Nanobody design against an HNH endonuclease

Let us begin with the surface that our nanobody covers on its target, an HNH endonuclease from Bacteroidota. It is largely helical, with exposed hydrophobic side chains among charged ones, and it includes a strand edge and several histidines. The nanobody meets it with all three CDR loops and part of its framework.

Here is the target: MDKEDSYRKLLFDKRWLEKKARIIQRDNCQCKICGSNWHLVVHHKQYHVHKNSGKKFLPWEYDDKYLVTLCESCHKKGHDLYDIPVKFI

And here is the starting binder: QVQLVETGGGLVQAGGSLRLSCAASGNTSGIEIMGWYRQAPGKQRELVAAITRGGDTVYADSVQGRFTISRDNAKNAVYLQMNSLTPEDTAVYFCNAQKPLRWDPESGIFYWGQGTQVTVSS

Co-folded model of the target and the binder:
Amino acid sequence: MDKEDSYRKLLFDKRWLEKKARIIQRDNCQCKICGSNWHLVVHHKQYHVHKNSGKKFLPWEYDDKYLVTLCESCHKKGHDLYDIPVKFI
Amino acid sequence: QVQLVETGGGLVQAGGSLRLSCAASGNTSGIEIMGWYRQAPGKQRELVAAITRGGDTVYADSVQGRFTISRDNAKNAVYLQMNSLTPEDTAVYFCNAQKPLRWDPESGIFYWGQGTQVTVSS
């Protein structure tokens, strides 16, 4: 399967489109670390895995408290500098 | 840097039609998704419609069959034809564009326009 096609399916899912916009609006269209309004991305604070199936949660399946708006730079720093926690639920 | 400029908003009678336009300028390479969101006073910003570079579309349930999104890739423009308008369609309509992040493919960089007011009078 083409990885680019898989990525497009996730990015274009209506549930993810709606949730990303809600999170960005909740955060006043600003990065919560540096306050930038440039190149905003919705960042997952931790990753969740279903205990029963072992499958990762889809991006839209998280409670809003696990999502935060960051600029691209702060988002990349978060992934580069920290191990994002993984929890089994 | 991507800038989005909306045009076509205004006042219209219930049952009427409007066509919104949005043009992207600046570093437009890599824009995969363009679309429209709207926000009424006191409500959350909600998806109206979105379209991929390839022409795939999604619509909010409340506008399905009444609104049509289209895209001109050569002009980096997206359009929203709004028919059979009702007062519940009154909102600020925001153009949106998204670029995928190759290193984090579930994410996308969001760009917003300033918004254009649509007011539907009863």
């Amino acid at each position: 399967m083409d990885k680019e096609d898989s990525y497009r399916k996730l990015l274009f899912d209506k549930r993810w489109l709606e949730k990303k916009a809600r999170i960005i609006q909740r955060d006043n269209c600003q990065c919560k670390i540096c306050g930038s309004n440039w190149h905003l991305v919705v960042h997952h604070k931790q990753y969740h895995v279903h205990k029963n199936s072992g499958k990762k949660f889809l991006p839209w399946e998280y409670d809003d408290k696990y999502l935060v708006t960051l600029c691209e730079s702060c988002h990349k720093k978060g992934h580069d500098l920290y191990d994002i926690p993984v929890k089994f639920i | 840097q991507v800038q989005l400029v909306e045009t076509g908003g205004g006042l219209v009678q219930a049952g009427g039609s409007l066509r919104l336009s949005c043009a992207a300028s600046g570093n437009t390479s890599g824009i995969e998704i363009m679309g429209w969101y709207r926000q009424a006073p006191g409500k959350q910003r909600e998806l109206v419609a979105a379209i991929t570079r390839g022409g795939d579309t999604v619509y909010a349930d409340s506008v399905q069959g009444r609104f049509t999104i289209s895209r001109d890739n050569a002009k980096n423009a997206v359009y929203l034809q709004m028919n059979s308008l009702t007062p519940e369609d009154t909102a600020v309509y925001f153009c949106n564009a998204q670029k995928p992040l190759r290193w984090d493919p579930e994410s996308g960089i969001f760009y917003w326009g300033q918004g254009t007011q649509v007011t539907v009078s009863s």

Structures and outcomes alike come from computation, with nothing measured by experiment. Numbering is sequential along each chain, following no antibody scheme, and residues are the binder's unless assigned to the target. Each design is compared with its parent sequence, the best so far.

1. For the variant with alanine in place of Asp56 and histidine in place of Ser107, binding probably persists about unchanged. Position 56, in CDR2, only grazes target Phe12 either way. In CDR3, His107 packs against target Val41, His44 and His75 and hydrogen-bonds to that His44, yet the added contacts bring no net benefit. We keep the starting sequence.

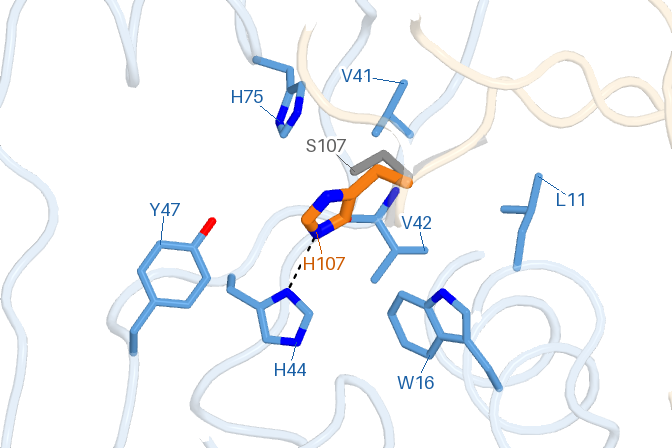
Histidine (orange) in place of Ser107 (gray), with target residues in blue, including Val41, His44 and His75. Only one of the repeated predictions is pictured each time, with dashes for its possible hydrogen bonds; the text follows the consensus of the predictions, so the two can differ.

2. Within the binder, putting aspartate in place of Thr52 and tyrosine in place of Trp103 does not appreciably alter predicted affinity. Position 52, in CDR2, still lies against target Phe12. In CDR3, Tyr103 preserves the packing with target His75, Lys76 and His79 and adds a hydrogen bond to the first. Neither mutation is carried forward.

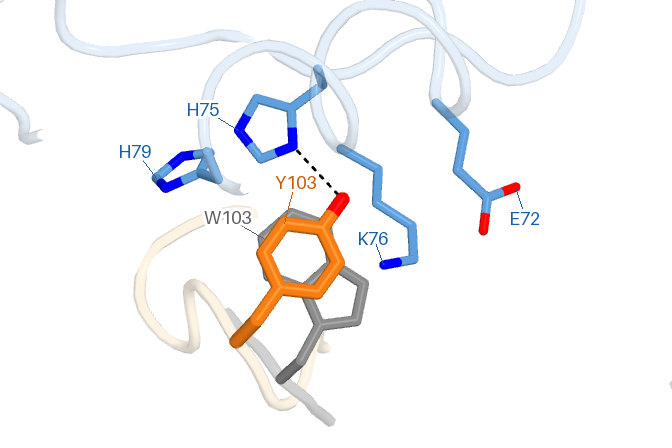
Tyrosine in place of Trp103, with target Glu72, His75, Lys76 and His79.

3. With threonine in place of Gly108 and leucine in place of Phe110, predicted affinity goes up. Where glycine made little contact, Thr108 meets target Leu11 and hydrogen-bonds to target Lys20, a mixed site that plausibly suits its methyl and hydroxyl. Leu110 retains phenylalanine's contacts with target Lys20, Ile24 and Leu40. We cannot divide the credit, and both CDR3 mutations enter the parent sequence.

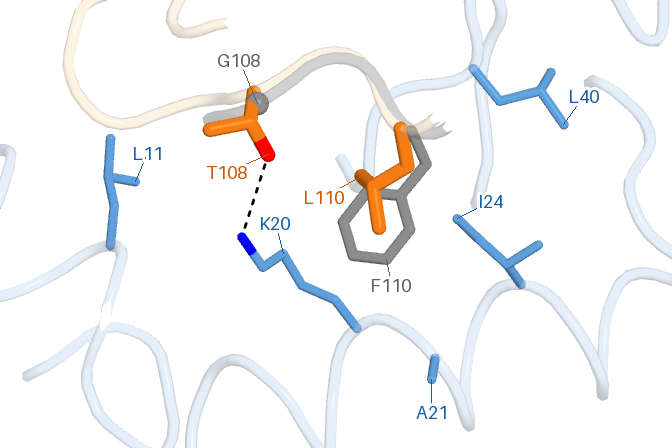
Leucine in place of Phe110 and threonine in place of Gly108, with target Leu11, Lys20, Ile24 and Leu40.

4. The binder with tyrosine in place of both Ala50 and Gln98 is expected to bind far less avidly than the parent sequence. Ala50 sat against target Phe12, and Gln98 hydrogen-bonded to target Lys20. Two large rings may crowd the interface, but the complex cannot be modelled reliably enough to tell. We discard both.

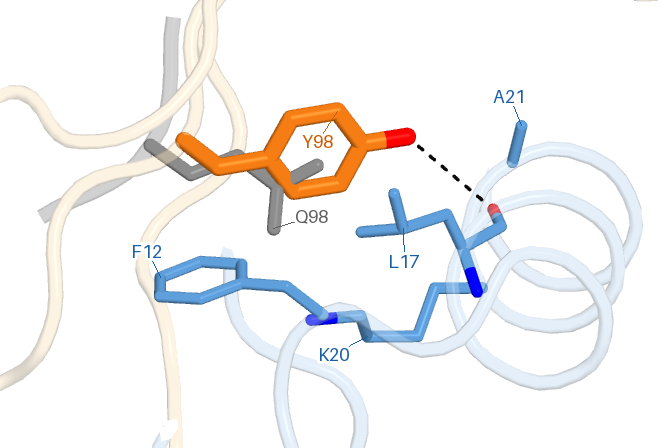
Tyrosine in place of Gln98, with target Phe12, Leu17, Lys20 and Ala21.

5. For the variant with valine in place of Ala50 and aspartate in place of Glu106, predicted binding deteriorates. Val50 still touches target Phe12. Asp106, however, loses glutamate's salt bridge to target Lys56 and most of its contact with target Tyr7, suggesting that the same charge on a shorter side chain cannot reach. The parent sequence stands.

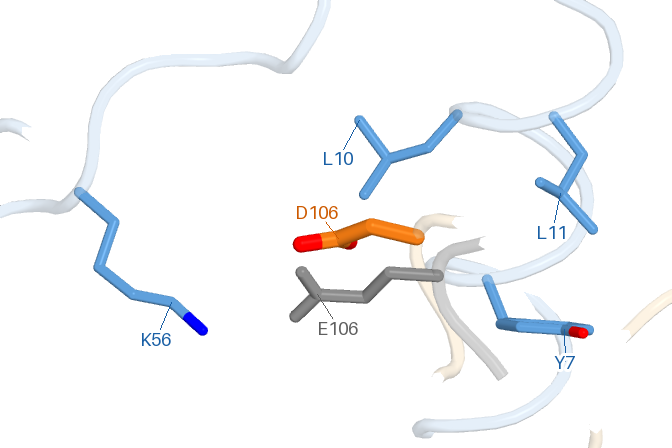
Aspartate in place of Glu106, with target Tyr7, Leu10, Leu11 and Lys56.

6. Putting aspartate in place of Thr52 and arginine in place of Pro105 increases the binder's computed affinity. Arg105 keeps proline's contact with target Tyr7 and adds a salt bridge to target Glu4, while Asp52 stays against target Phe12. The bridge is the likelier explanation, although this pair does not isolate it. We carry both forward.

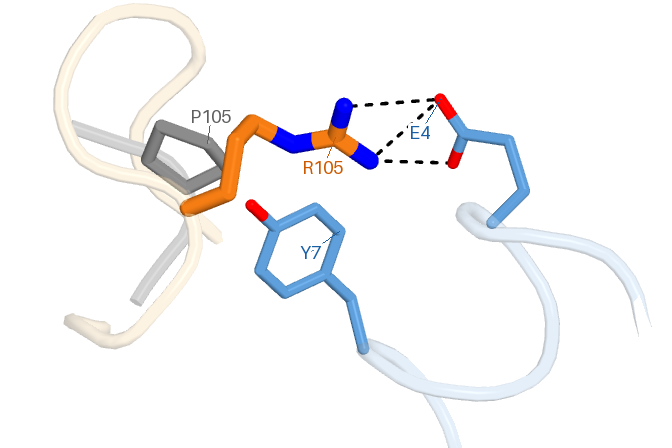
Arginine in place of Pro105, with target Glu4 and Tyr7.

7. With glutamate in place of Arg105 and aspartate in place of Tyr111, predicted affinity goes down. Glu105 lets go of target Tyr7 and Glu4, and may repel the latter. Asp111 gives up tyrosine's packing and hydrogen bond with target His39. Either loss could matter, and we keep neither mutation.

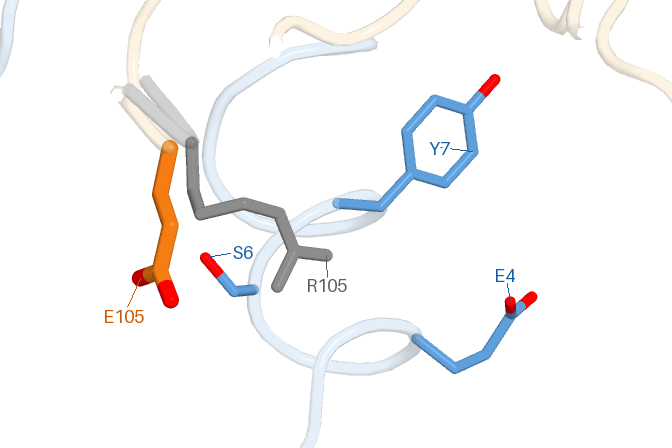
Glutamate in place of Arg105, with target Glu4, Ser6 and Tyr7.

8. The binder with arginine in place of Lys99 and tyrosine in place of Trp103 is expected to bind more avidly than the parent sequence. Tyr103 keeps the aromatic packing and hydrogen-bonds to target His75 and the backbone of target Lys76, while neighboring Asp104 gains a hydrogen bond to target His79. Position 99 makes no lasting target contact with either residue. Still, the same tyrosine brought no net gain in design 2, so Arg99 or the altered loop may contribute. Both mutations stay.

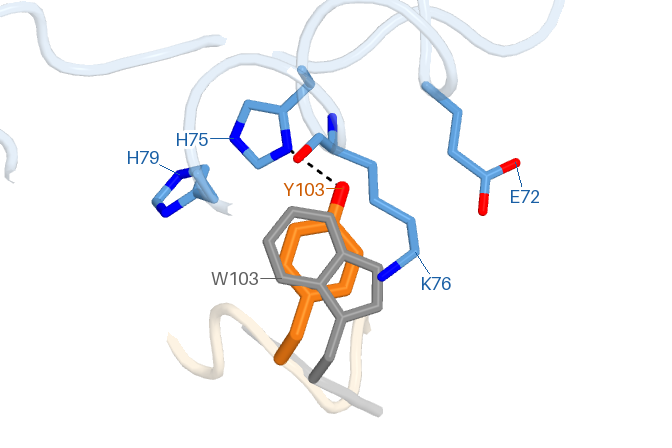
Tyrosine in place of Trp103, with target Glu72, His75, Lys76 and His79.

9. For the variant with arginine in place of Asp52 and proline in place of Arg105, modelled binding deteriorates. Arg52 remains against target Phe12 and Pro105 against target Tyr7, but the salt bridge to target Glu4 disappears. This again suggests that the bridge matters, though Arg52 may share the blame. Both are dropped.

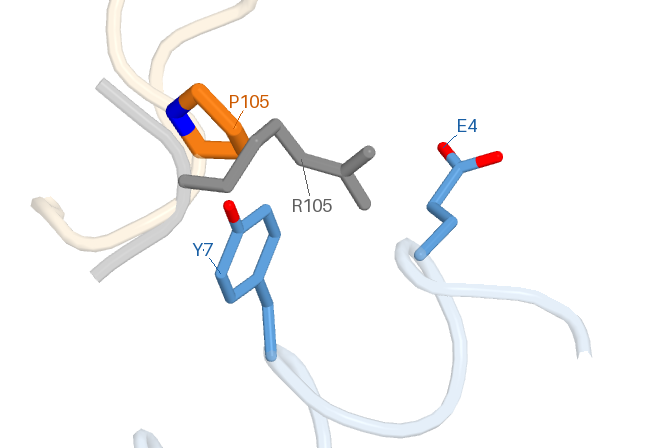
Proline in place of Arg105, with target Glu4 and Tyr7.

10. Within CDR3, putting tryptophan in place of Leu101 and glutamate in place of Ile109 greatly decreases predicted affinity. Trp101 extends beyond target Val41 onto target Glu72, His75, Lys76 and His79, apparently competing with Tyr103, which loses its hold on target His75. Glu109 trades packing against target His39 and Glu72 for a hydrogen bond to that histidine, and the two glutamates may repel. We keep the parent sequence.

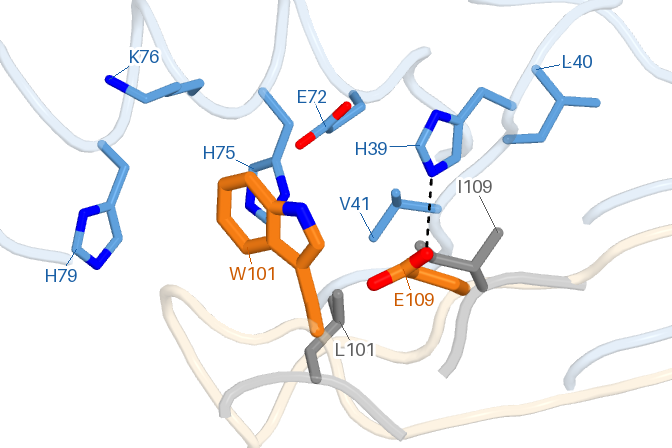
Tryptophan in place of Leu101 and glutamate in place of Ile109, with target His39, Val41, Glu72 and His75.

11. With arginine in place of Ala50 and glycine in place of Leu110, computed affinity goes down sharply. Gly110 retains the backbone hydrogen bond to target Leu40 but has no side chain to cover target Lys20 and Ile24. Position 50 shifts from target Phe12 to target Leu17, and Tyr37 loses its bond to that leucine's backbone, perhaps through crowding. Neither mutation survives.

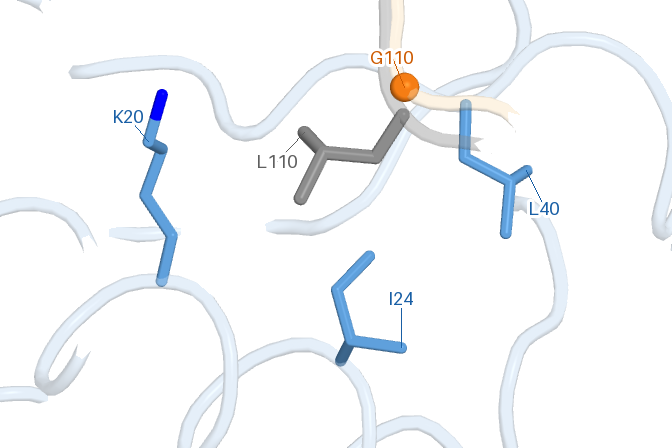
Glycine in place of Leu110, with target Lys20, Ile24 and Leu40.

12. The binder with arginine in place of Asp52 and aspartate in place of Thr108 is predicted to bind far less avidly than the parent sequence. Notice that both form salt bridges, Arg52 with target Asp5 and Asp108 with target Lys20, so their own contacts do not explain the result. Elsewhere, Arg105 loses its bridge to target Glu4, and Ile33 and Glu106 lose some packing, hinting at a wider disturbance. We set both aside.

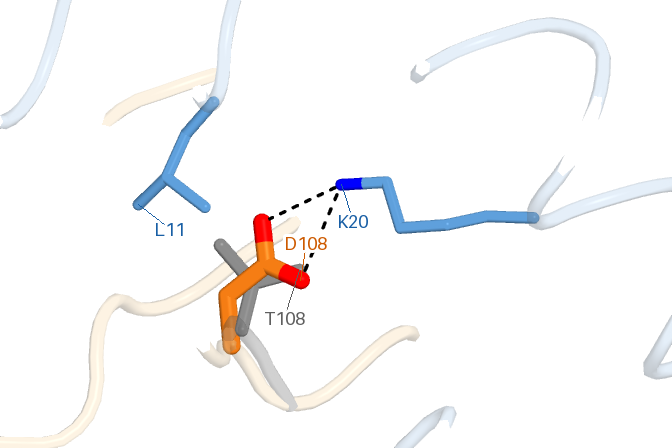
Aspartate in place of Thr108, with target Leu11 and Lys20.

13. For the variant with phenylalanine in place of Tyr103 and leucine in place of Ile109, predicted binding weakens. Both positions keep their packing partners, but phenylalanine lacks the hydroxyl, and the hydrogen bonds to target His75 and Lys76 vanish. That is a plausible cause, though leucine's different branching could also count. The parent sequence remains.

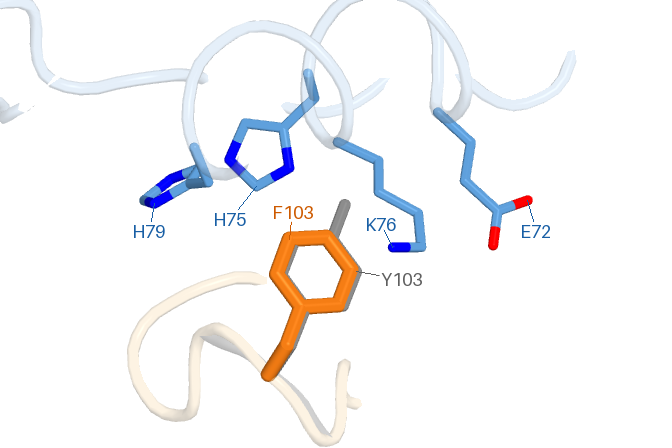
Phenylalanine in place of Tyr103, with target Glu72, His75, Lys76 and His79.

14. Putting tryptophan in place of Tyr103 and aspartate in place of Leu110 decreases the binder's modelled affinity. Trp103 packs without tyrosine's hydrogen bonds, and Asp104 loses its bond to target His79. Asp110 gains a salt bridge to target Lys20, but sets a charge against hydrophobic target Ile24, which may be costly. We take neither forward.

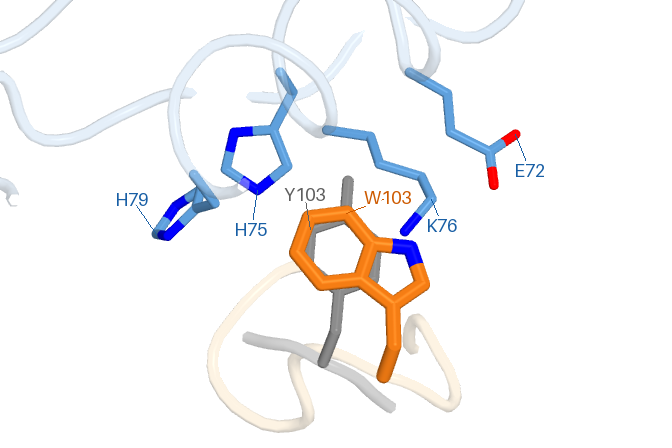
Tryptophan in place of Tyr103, with target Glu72, His75, Lys76 and His79.

15. With valine in place of Thr57 and tyrosine in place of Arg105, predicted affinity goes down. Position 57, in CDR2, only brushes target Phe12 before and after. Tyr105 rests against target Tyr7 but cannot form a salt bridge with target Glu4, so the missing charge is the likelier cause. Both mutations are dropped.

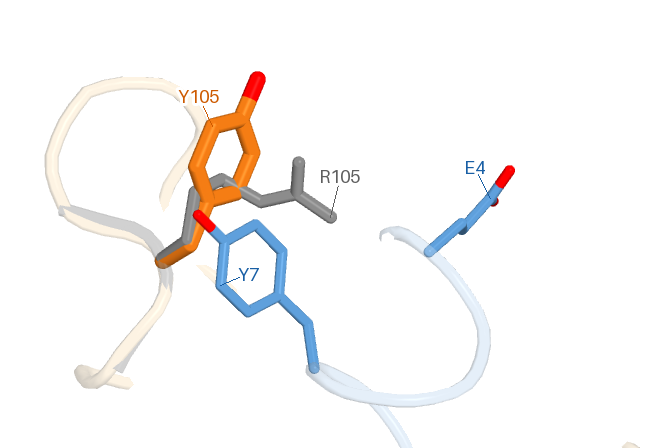
Tyrosine in place of Arg105, with target Glu4 and Tyr7.

16. The binder with histidine in place of Tyr103 and methionine in place of Ile109 is expected to bind less avidly than the parent sequence. His103 has no stable hold on the target, and Asp104 loses its bond to target His79. Met109 adds packing against target Leu40 and Val41, apparently without compensating. The parent sequence stands.

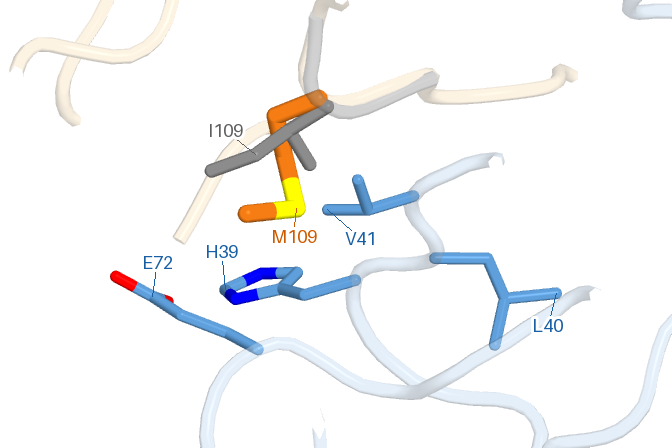
Methionine in place of Ile109, with target His39, Leu40, Val41 and Glu72.

Our best binder is therefore design 8, which carries Asp52, Arg99, Tyr103, Arg105, Thr108 and Leu110. Its interface is modelled with confidence, and its predicted binding is far better than at the start.

Here is its sequence: QVQLVETGGGLVQAGGSLRLSCAASGNTSGIEIMGWYRQAPGKQRELVAAIDRGGDTVYADSVQGRFTISRDNAKNAVYLQMNSLTPEDTAVYFCNAQRPLRYDRESTILYWGQGTQVTVSS

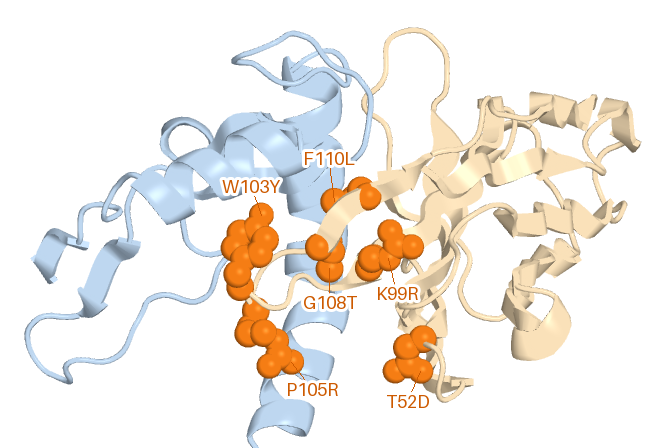
The whole final complex, with the target pale blue, the binder pale orange and side chains that differ from the start as orange spheres.

So what does this target want? Because the mutations came in pairs, preferences at single positions are inferences. In CDR3, the predictions favor tyrosine at 103, which both packs and hydrogen-bonds around target His75 and Lys76, supported by Asp104. They favor long, charged side chains further along, with Arg105 reaching target Glu4 and Glu106 reaching target Lys56. A small, neutral threonine suits 108, between target Leu11 and Lys20, followed by hydrophobic Ile109 and Leu110, whose backbone bonds to the target's strand edge. Outside CDR3, Ile33, Tyr37, Leu47 and a small Ala50 cover the helical surface around target Phe12 and Leu17.

The predictions argue against extra bulk at 50, 98 or 101, acidic residues at 108 through 111, and other aromatics replacing Tyr103. Above all, they favor new contacts that leave the key existing ones intact, since even an added salt bridge can accompany a much weaker predicted binder.